# Tuning a minibinder against a DUF2019 domain

A lone tryptophan sits in the mostly helical binding site of this target, a DUF2019 domain-containing protein from Bacillota, with hydrophobic side chains and several acidic residues around it. The binder was a 67-residue miniprotein. All structures and outcomes described here were predicted by computation, and none was measured.

Target sequence: MNKDMIELIEEFIENAIIHGKATYDGDYKRGNKAGDKLFEICQMMKENIGLAQNMLDILLCNDEPNVKIWACSIALDMGYKVIEVEKMLRKLSEMPEIGILGFDAKMILETMDKL

Starting binder: MSLKKKVENPHFHILKMILKRVISDKERARRFLDEWVDYLGDEITPEIRKQFYEFLEELAEEYEEEQ

In silico complex, binder last:
Amino acid sequence: MNKDMIELIEEFIENAIIHGKATYDGDYKRGNKAGDKLFEICQMMKENIGLAQNMLDILLCNDEPNVKIWACSIALDMGYKVIEVEKMLRKLSEMPEIGILGFDAKMILETMDKL
Amino acid sequence: MSLKKKVENPHFHILKMILKRVISDKERARRFLDEWVDYLGDEITPEIRKQFYEFLEELAEEYEEEQ
């Protein structure tokens, strides 16, 4: 297990939770900073496909909706686990209790309608 | 002056990823953005809404330059 990968996974999860919460409670400065950090991690993943897939195997299993949403979007961009990701996005899109995060999942899912 | 536009709103990050995925069809991308803006309603200001549409135009222009 690569120590750097574990730290990136922990950082991804932390920032995805902060980002998701910001869409509900209006802490826009922390939310924007968290989203920017997530983009930075996503760029690292695009530059190392093996690292990305190892991270996604863990991140897609996380219970936090926004962690799954970000992980699903990255997985789709990489063509990784597309069938499983589609199922996850559909489930999230049908959960009224997660509000805008369910809408996010629906919109990501709809990008798949045109292959 | 080709600057990547950043919108200071947490909804922008997911929106950016979605629009990038569909930008090959600008009219389709516009419909995605329209649906998003409809959903958000008054949760975003008119200025943020304007910035979302400006980003769409920049993204479409960048896509065409890469073709």
């Amino acid at each position: 297990m690569n120590k750097d990968m574990i730290e990136l996974i922990e950082e991804f999860i932390e920032n995805a939770i902060i980002h998701g919460k910001a869409t509900y409670d209006g802490d826009y400065k922390r939310g924007n900073k968290a989203g920017d950090k997530l983009f930075e991690i996503c760029q690292m993943m695009k530059e190392n496909i093996g690292l990305a897939q190892n991270m996604l195997d863990i991140l897609l299993c996380n219970d936090e909706p926004n962690v799954k949403i970000w992980a699903c979007s990255i997985a789709l961009d990489m063509g990784y686990k597309v069938i499983e990701v589609e199922k996850m996005l559909r489930k999230l899109s049908e959960m009224p209790e997660i509000g805008i995060l369910g809408f996010d999942a629906k919109m990501i899912l709809e990008t798949m309608d045109k292959l | 002056m080709s600057l990547k536009k950043k919108v200071e709103n947490p909804h922008f990050h997911i929106l950016k990823m979605i629009l990038k995925r569909v930008i090959s069809d600008k009219e389709r991308a516009r419909r995605f953005l329209d649906e998003w803006v409809d959903y958000l309603g008054d949760e975003i200001t008119p200025e943020i809404r304007k910035q979302f549409y400006e980003f769409l135009e920049e993204l479409a222009e960048e896509y065409e330059e890469e073709q």

The binder's N-terminal loop lay along target Y28 and N32, its first helix crossed the tryptophan, W70, and its second helix covered target F103 and M107. Each round was compared with the parent sequence, the best design up to that point.

## Round 1: R28E and Y39F

Both mutations fell in the binder's second helix, where R28 hydrogen-bonded to the backbone of target E110 and Y39 rested on target I100 and F103. Taken together, they were predicted to weaken binding severely, and the parent sequence was kept. The variant had no reliable pose. Placing an acid near target E110 may have caused repulsion, but neither mutation was tested alone.

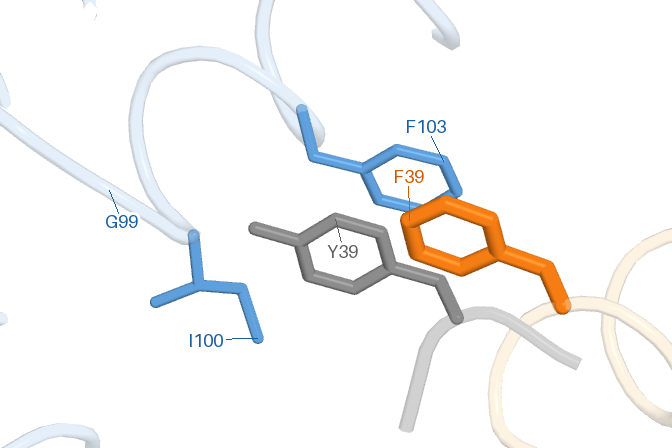
Y39F laid onto the parent's pose near target G99, I100 and F103, with the old side chain gray, the new one orange and target residues blue. Dashes in these pictures mark polar contacts in a single prediction; only those that persist from model to model count as bonds in the text.

## Round 2: I18V

Binder I18, in the first helix, lay against target M107, I108 and T111. Carrying I18V, the binder was predicted to attach about as firmly, so isoleucine stayed. Valine reached the same residues, suggesting that this hydrophobic patch could spare a methyl group.

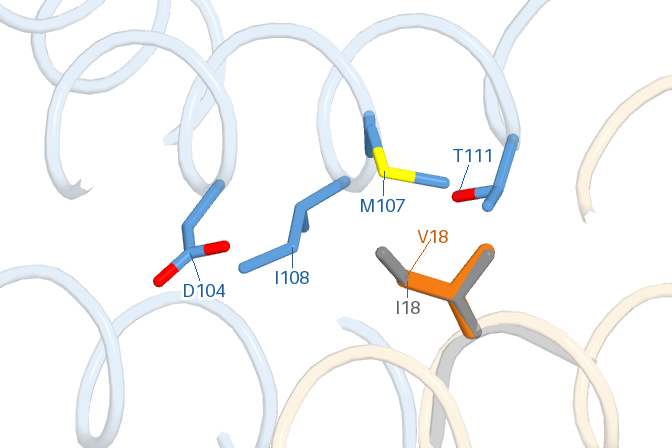
I18V beside target D104, M107, I108 and T111.

## Round 3: I14R

Binder I14, a turn earlier, touched target W70 and D104. Upon I14R, the complex was predicted to form more readily, and the variant became the parent sequence. Arginine made a salt bridge with target D104, hydrogen-bonded to N66 and lay against H19 and I69. The binder loop also adjusted, with V7 replacing N9 as backbone partner to target N32. This partly polar pocket probably suited isoleucine poorly, though the gain need not have come from the new bonds alone.

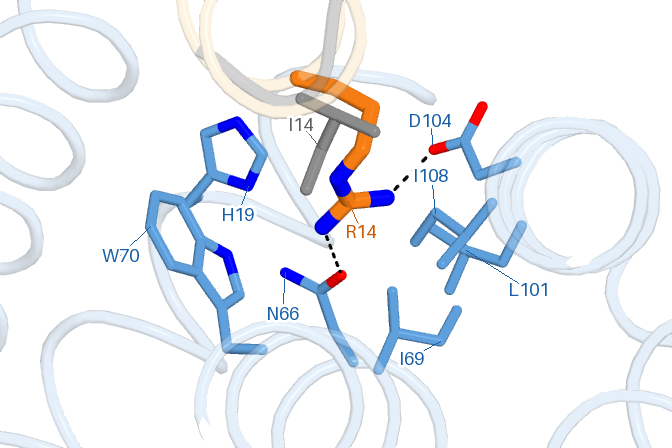
I14R among target H19, N66, I69, W70, L101, D104 and I108.

## Round 4: E35R

Binder E35, in the second helix, formed a salt bridge with target K106 and touched M107, but sat near the like charge of E110. Reversing its charge left predicted binding about the same, and the mutation was not adopted. Arginine paired with target E110 and now faced K106, apparently exchanging one attraction and one repulsion for their opposites.

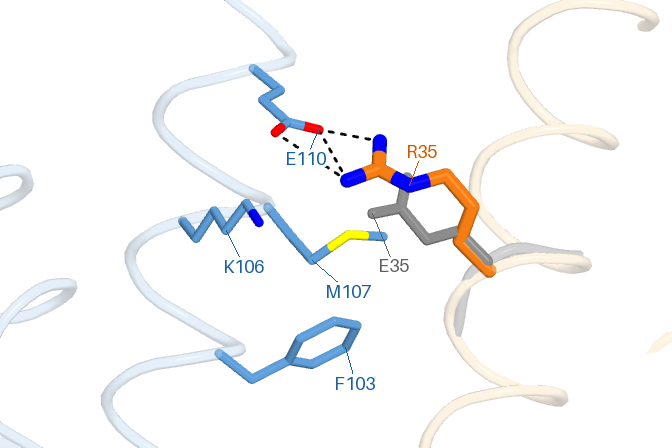
E35R near target F103, K106, M107 and E110.

## Round 5: E8A

Binder E8, in the loop, leaned on target Y28. With E8A, the binder was expected to hold about as firmly, and the parent sequence stood. Alanine still touched the ring, so the carboxylate seemed to contribute little.

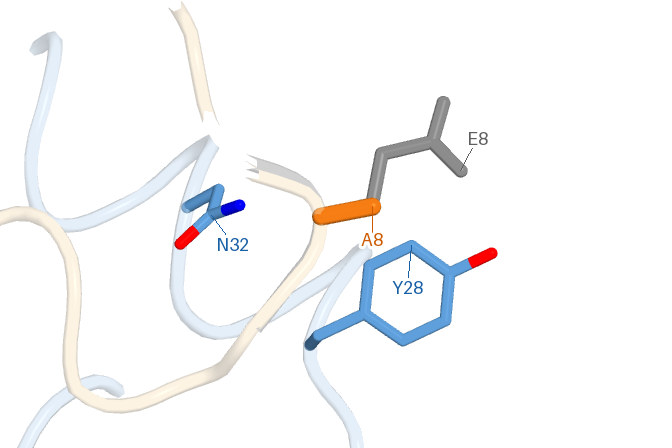
E8A beside target Y28 and N32.

## Round 6: F12I

Binder F12, in the first helix, only grazed target N32. After F12I, the modelled complex formed less readily, and the mutation was dropped. Isoleucine made equally little contact, but the binder loop lost its K6 salt bridge to target D36, its V7 backbone bond to target N32 and its P10 contact with target G26. Phenylalanine may have supported the loop's shape from within the binder.

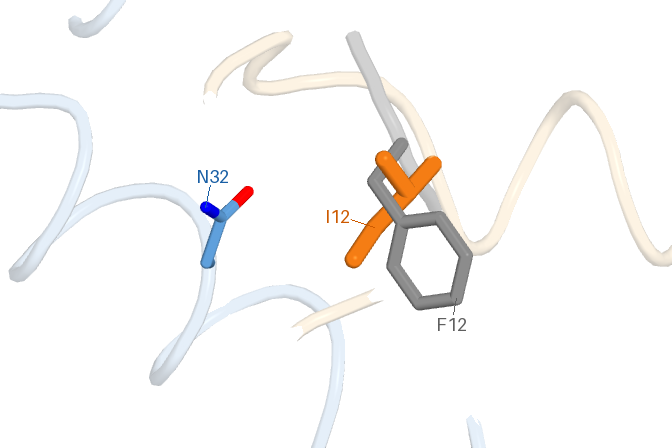
F12I near target N32.

## Round 7: E35M

This mutation returned to binder E35, which touched target M107 between the opposite charges of K106 and E110. Methionine made little difference to predicted binding and was not retained. It kept only the M107 contact, so losing the attraction and the repulsion together seemed to cost nothing overall.

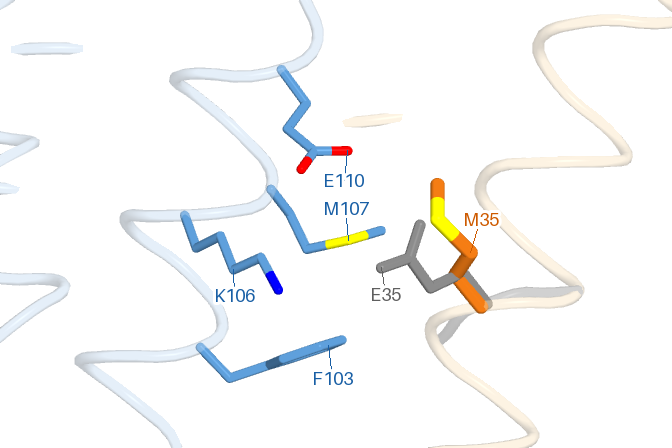
E35M near target F103, K106, M107 and E110.

## Round 8: R14G

Binder R14 bonded to target N66 and D104 and touched H19 and I69. Carrying R14G, the binder was predicted to attach with similar firmness, and arginine remained. Glycine scarcely reached target H19 and D104, while binder I18 gained contact with target D104 and binder W36 with target I100. Those neighbors may have compensated, or round 3 may have owed much to removing isoleucine. Either way, arginine's bonds did not appear essential.

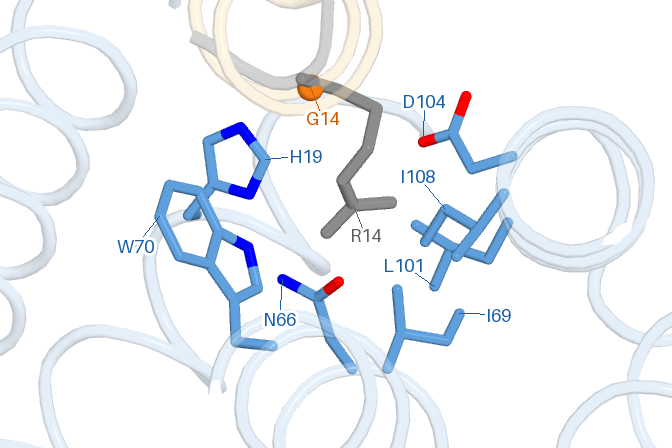
R14G among target H19, N66, I69, W70, L101, D104 and I108.

## Round 9: E8D

Binder E8, resting on target Y28, was shortened to aspartate. Upon this mutation, the complex was predicted to form about as readily, leaving the parent sequence in place. Aspartate kept the Y28 contact, consistent with side-chain length mattering little here. Binder W36 lost contact with target D104 at no evident cost.

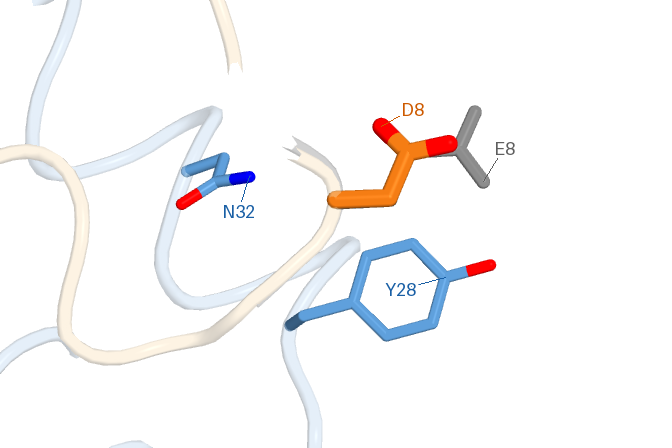
E8D beside target Y28 and N32.

## Round 10: E35R and W36Y

In the binder's second helix, E35 paired with target K106 near M107 and E110, while W36 lay on target F103, D104 and M107. The two mutations together improved predicted binding, and both entered the parent sequence.

Binder R35 formed a salt bridge with target E110 and stayed on M107. Binder Y36 kept the tryptophan's contacts, added target I100 and hydrogen-bonded to D104, while binder R14 lost touch with target H19. Since E35R alone had been neutral, tyrosine probably made the difference, with a ring for the hydrophobic patch and a hydroxyl for the adjoining acid. It was never tested alone, however, and may have needed the arginine.

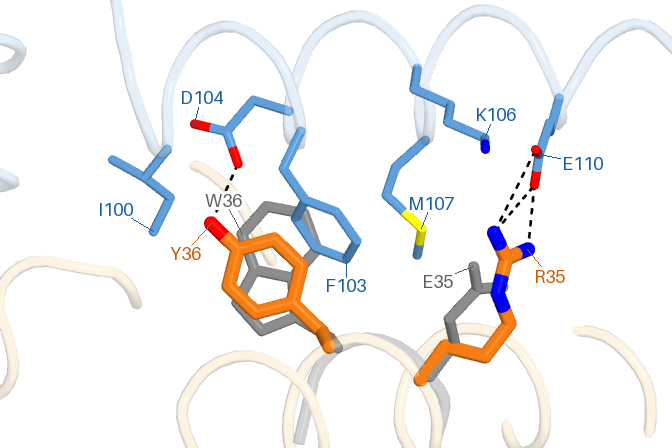
W36Y and E35R against target I100, F103, D104, K106, M107 and E110.

## Round 11: V7A

Binder V7, in the loop, made a backbone hydrogen bond to target N32. With V7A, the binder was expected to attach about as firmly, and valine stayed. Alanine only brushed target Y28 and N32, but binder N9 took up a backbone bond to N32, which plausibly offset the loss.

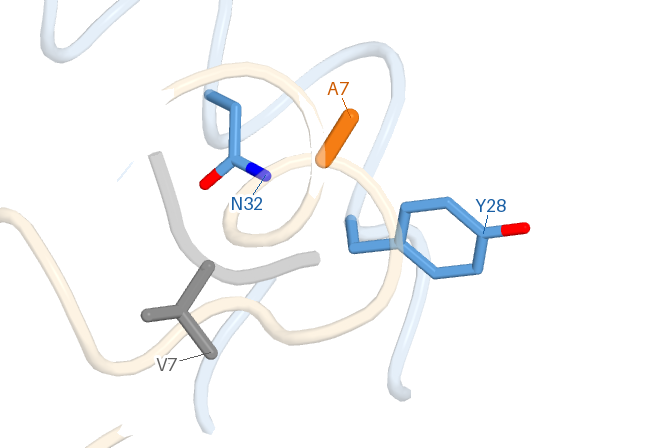
V7A near target Y28 and N32, with the old binder laid onto the new pose.

## Round 12: E8T

Binder E8, still against target Y28, was changed to threonine. The complex was then predicted to form less readily, so glutamate was kept. Threonine left Y28 and made a backbone bond to target N32. Binder N9 also bonded there, while binder V7 lost that bond and binder P10 lost target G26. As alanine and aspartate had been tolerated, threonine's branching next to the backbone may have favored a less suitable loop shape.

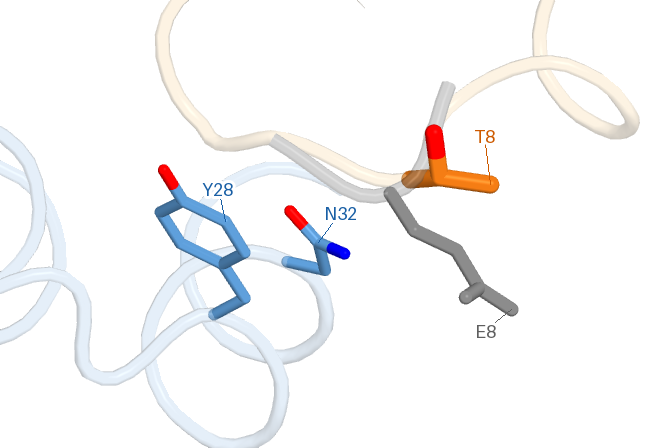
E8T beside target Y28 and N32.

## Round 13: P10I

Binder P10, just before the first helix, nestled against target A22, G26 and Y28. Replacing it with isoleucine sharply worsened predicted binding, and the variant was discarded. No dependable pose emerged. Proline's compact ring probably both fitted this niche and restrained the backbone leading into the helix.

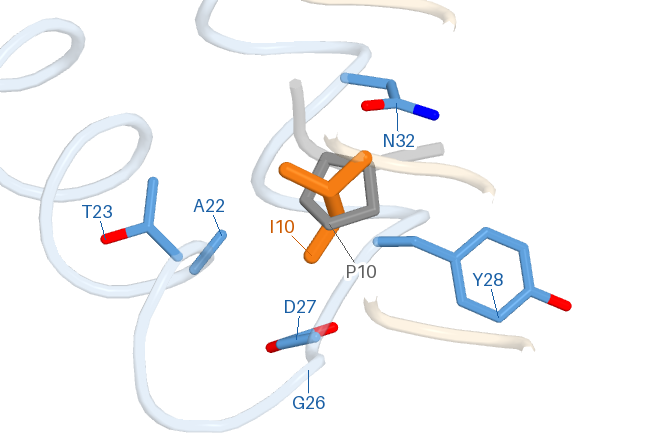
P10I near target A22, T23, G26, D27, Y28 and N32.

## Round 14: Y39M

Binder Y39, in the second helix, covered target I100 and F103. Carrying Y39M, the binder was predicted to hold about as firmly, and tyrosine remained. Methionine touched both residues, suggesting that neither ring nor hydroxyl was required. That made R28E the likelier cause of the loss in round 1, without proving it.

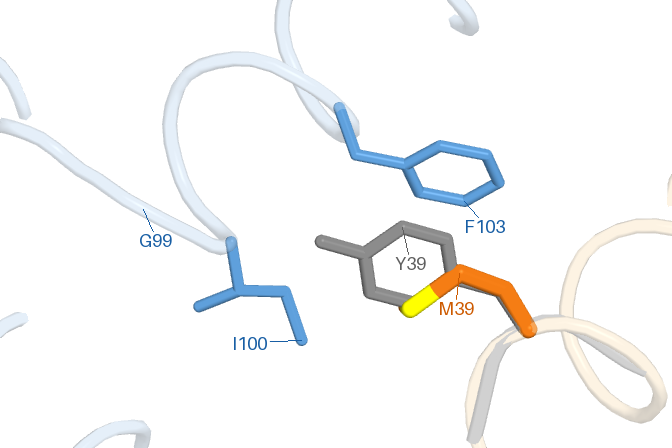
Y39M beside target G99, I100 and F103.

## Round 15: E8Q

Binder E8, the loop residue on target Y28, was exchanged for its neutral amide. Upon E8Q, the modelled complex formed about as readily, and the parent sequence was unchanged. Glutamine preserved the contact, again implying that the charge was dispensable.

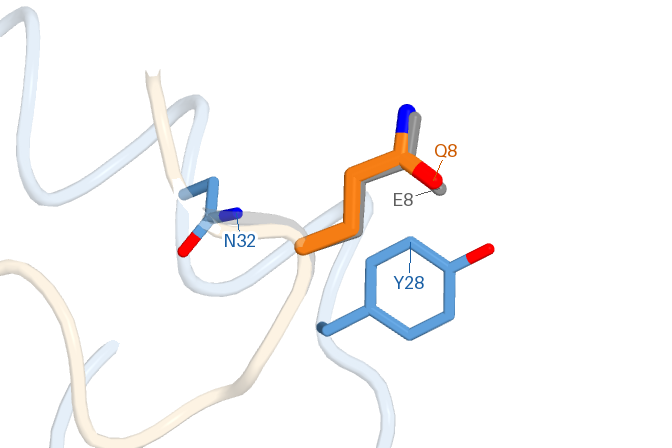
E8Q beside target Y28 and N32.

## Round 16: V22A

Binder V22, in the first helix, touched target T111. Trimming it to alanine left predicted binding much as it was, and the mutation was not carried forward. Alanine made no lasting target contact, so this position seemed peripheral.

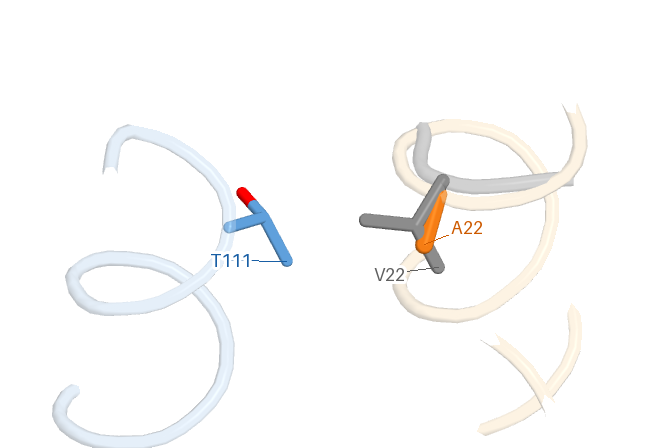
V22A near target T111.

## Round 17: P10L and R21T

Binder P10 sat against target A22, G26 and Y28. Binder R21, in the first helix, formed a salt bridge with target D77, hydrogen-bonded to T111 and touched L76. With both mutations, the binder was predicted to attach far less firmly, and neither was kept.

The pose shifted. Leucine still touched target A22 and Y28 but not G26, while threonine lay on target W70 and made a backbone bond to K46. Losing the proline and the salt bridge may have loosened both ends of the helix, though round 13 suggested that replacing the proline could have been enough.

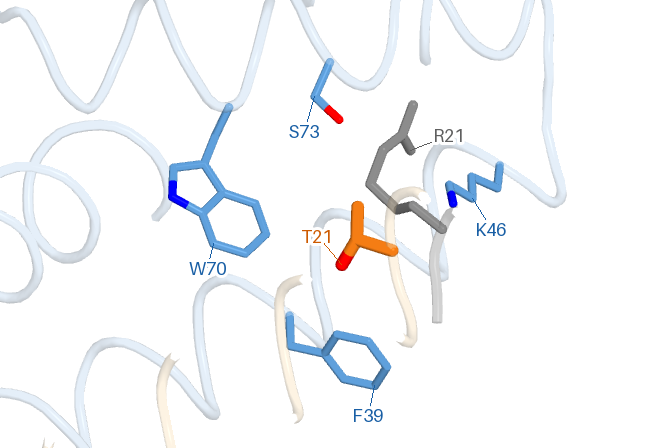
R21T near target F39, K46, W70 and S73, with the old binder laid onto the new pose.

## Round 18: K16V

Binder K16, in the first helix, leaned on target F39. After K16V, the complex was predicted to form about as readily, and lysine stayed. Valine kept the contact, suggesting that the ring needed only some hydrocarbon surface from this position.

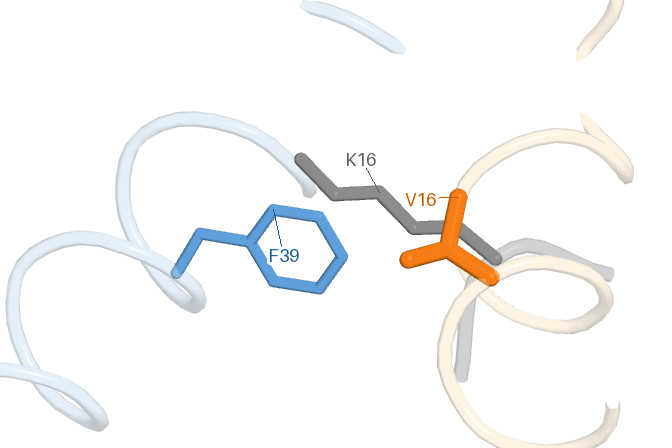
K16V beside target F39.

## What this target wants from a binder

The best design came from round 10. It carried I14R, E35R and W36Y and was predicted to bind far better than the starting design, with a confidently modelled interface.

Final binder: MSLKKKVENPHFHRLKMILKRVISDKERARRFLDRYVDYLGDEITPEIRKQFYEFLEELAEEYEEEQ

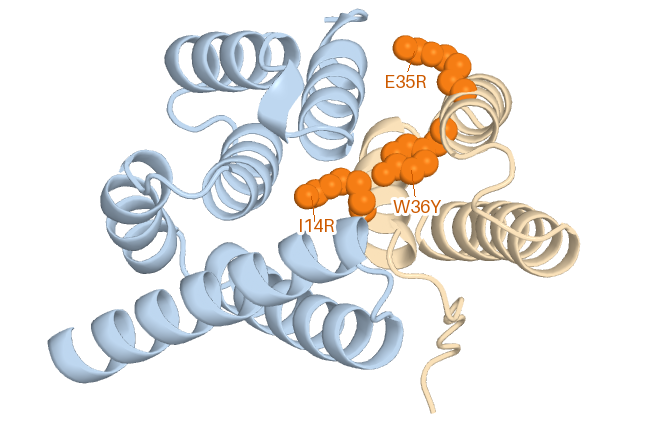
The whole final complex, with the target pale blue, the binder pale orange and side chains that differ from the start shown as orange spheres.

The predictions favored a hydrophobic core with polar partners for the target's acids. In the first helix, binder H13 and M17 covered target W70, with H13 also hydrogen-bonding to target N32 and D36, although neither binder residue was varied. Arginine was preferred to isoleucine at binder position 14, facing target N66 and D104, but glycine did about as well. Binder R21 paired with target D77 and was never changed alone.

In the second helix, the predictions favored tyrosine at binder position 36, alongside R35, to cover target I100, F103 and M107 while bonding to D104. Binder F32, also unvaried, lay on target M107, E110 and T111. Binder positions 18 and 39 accepted other hydrophobic side chains, and positions 7, 16, 22 and 35 tolerated the substitutions tried.

The loop's shape appeared to matter more than its charge. The predictions favored keeping binder P10 against target A22, G26 and Y28, with F12 nearby. They argued against replacing that proline with a larger aliphatic residue, against isoleucine at binder position 12 and threonine at position 8, and, less certainly, against an acid at binder position 28 near target E110.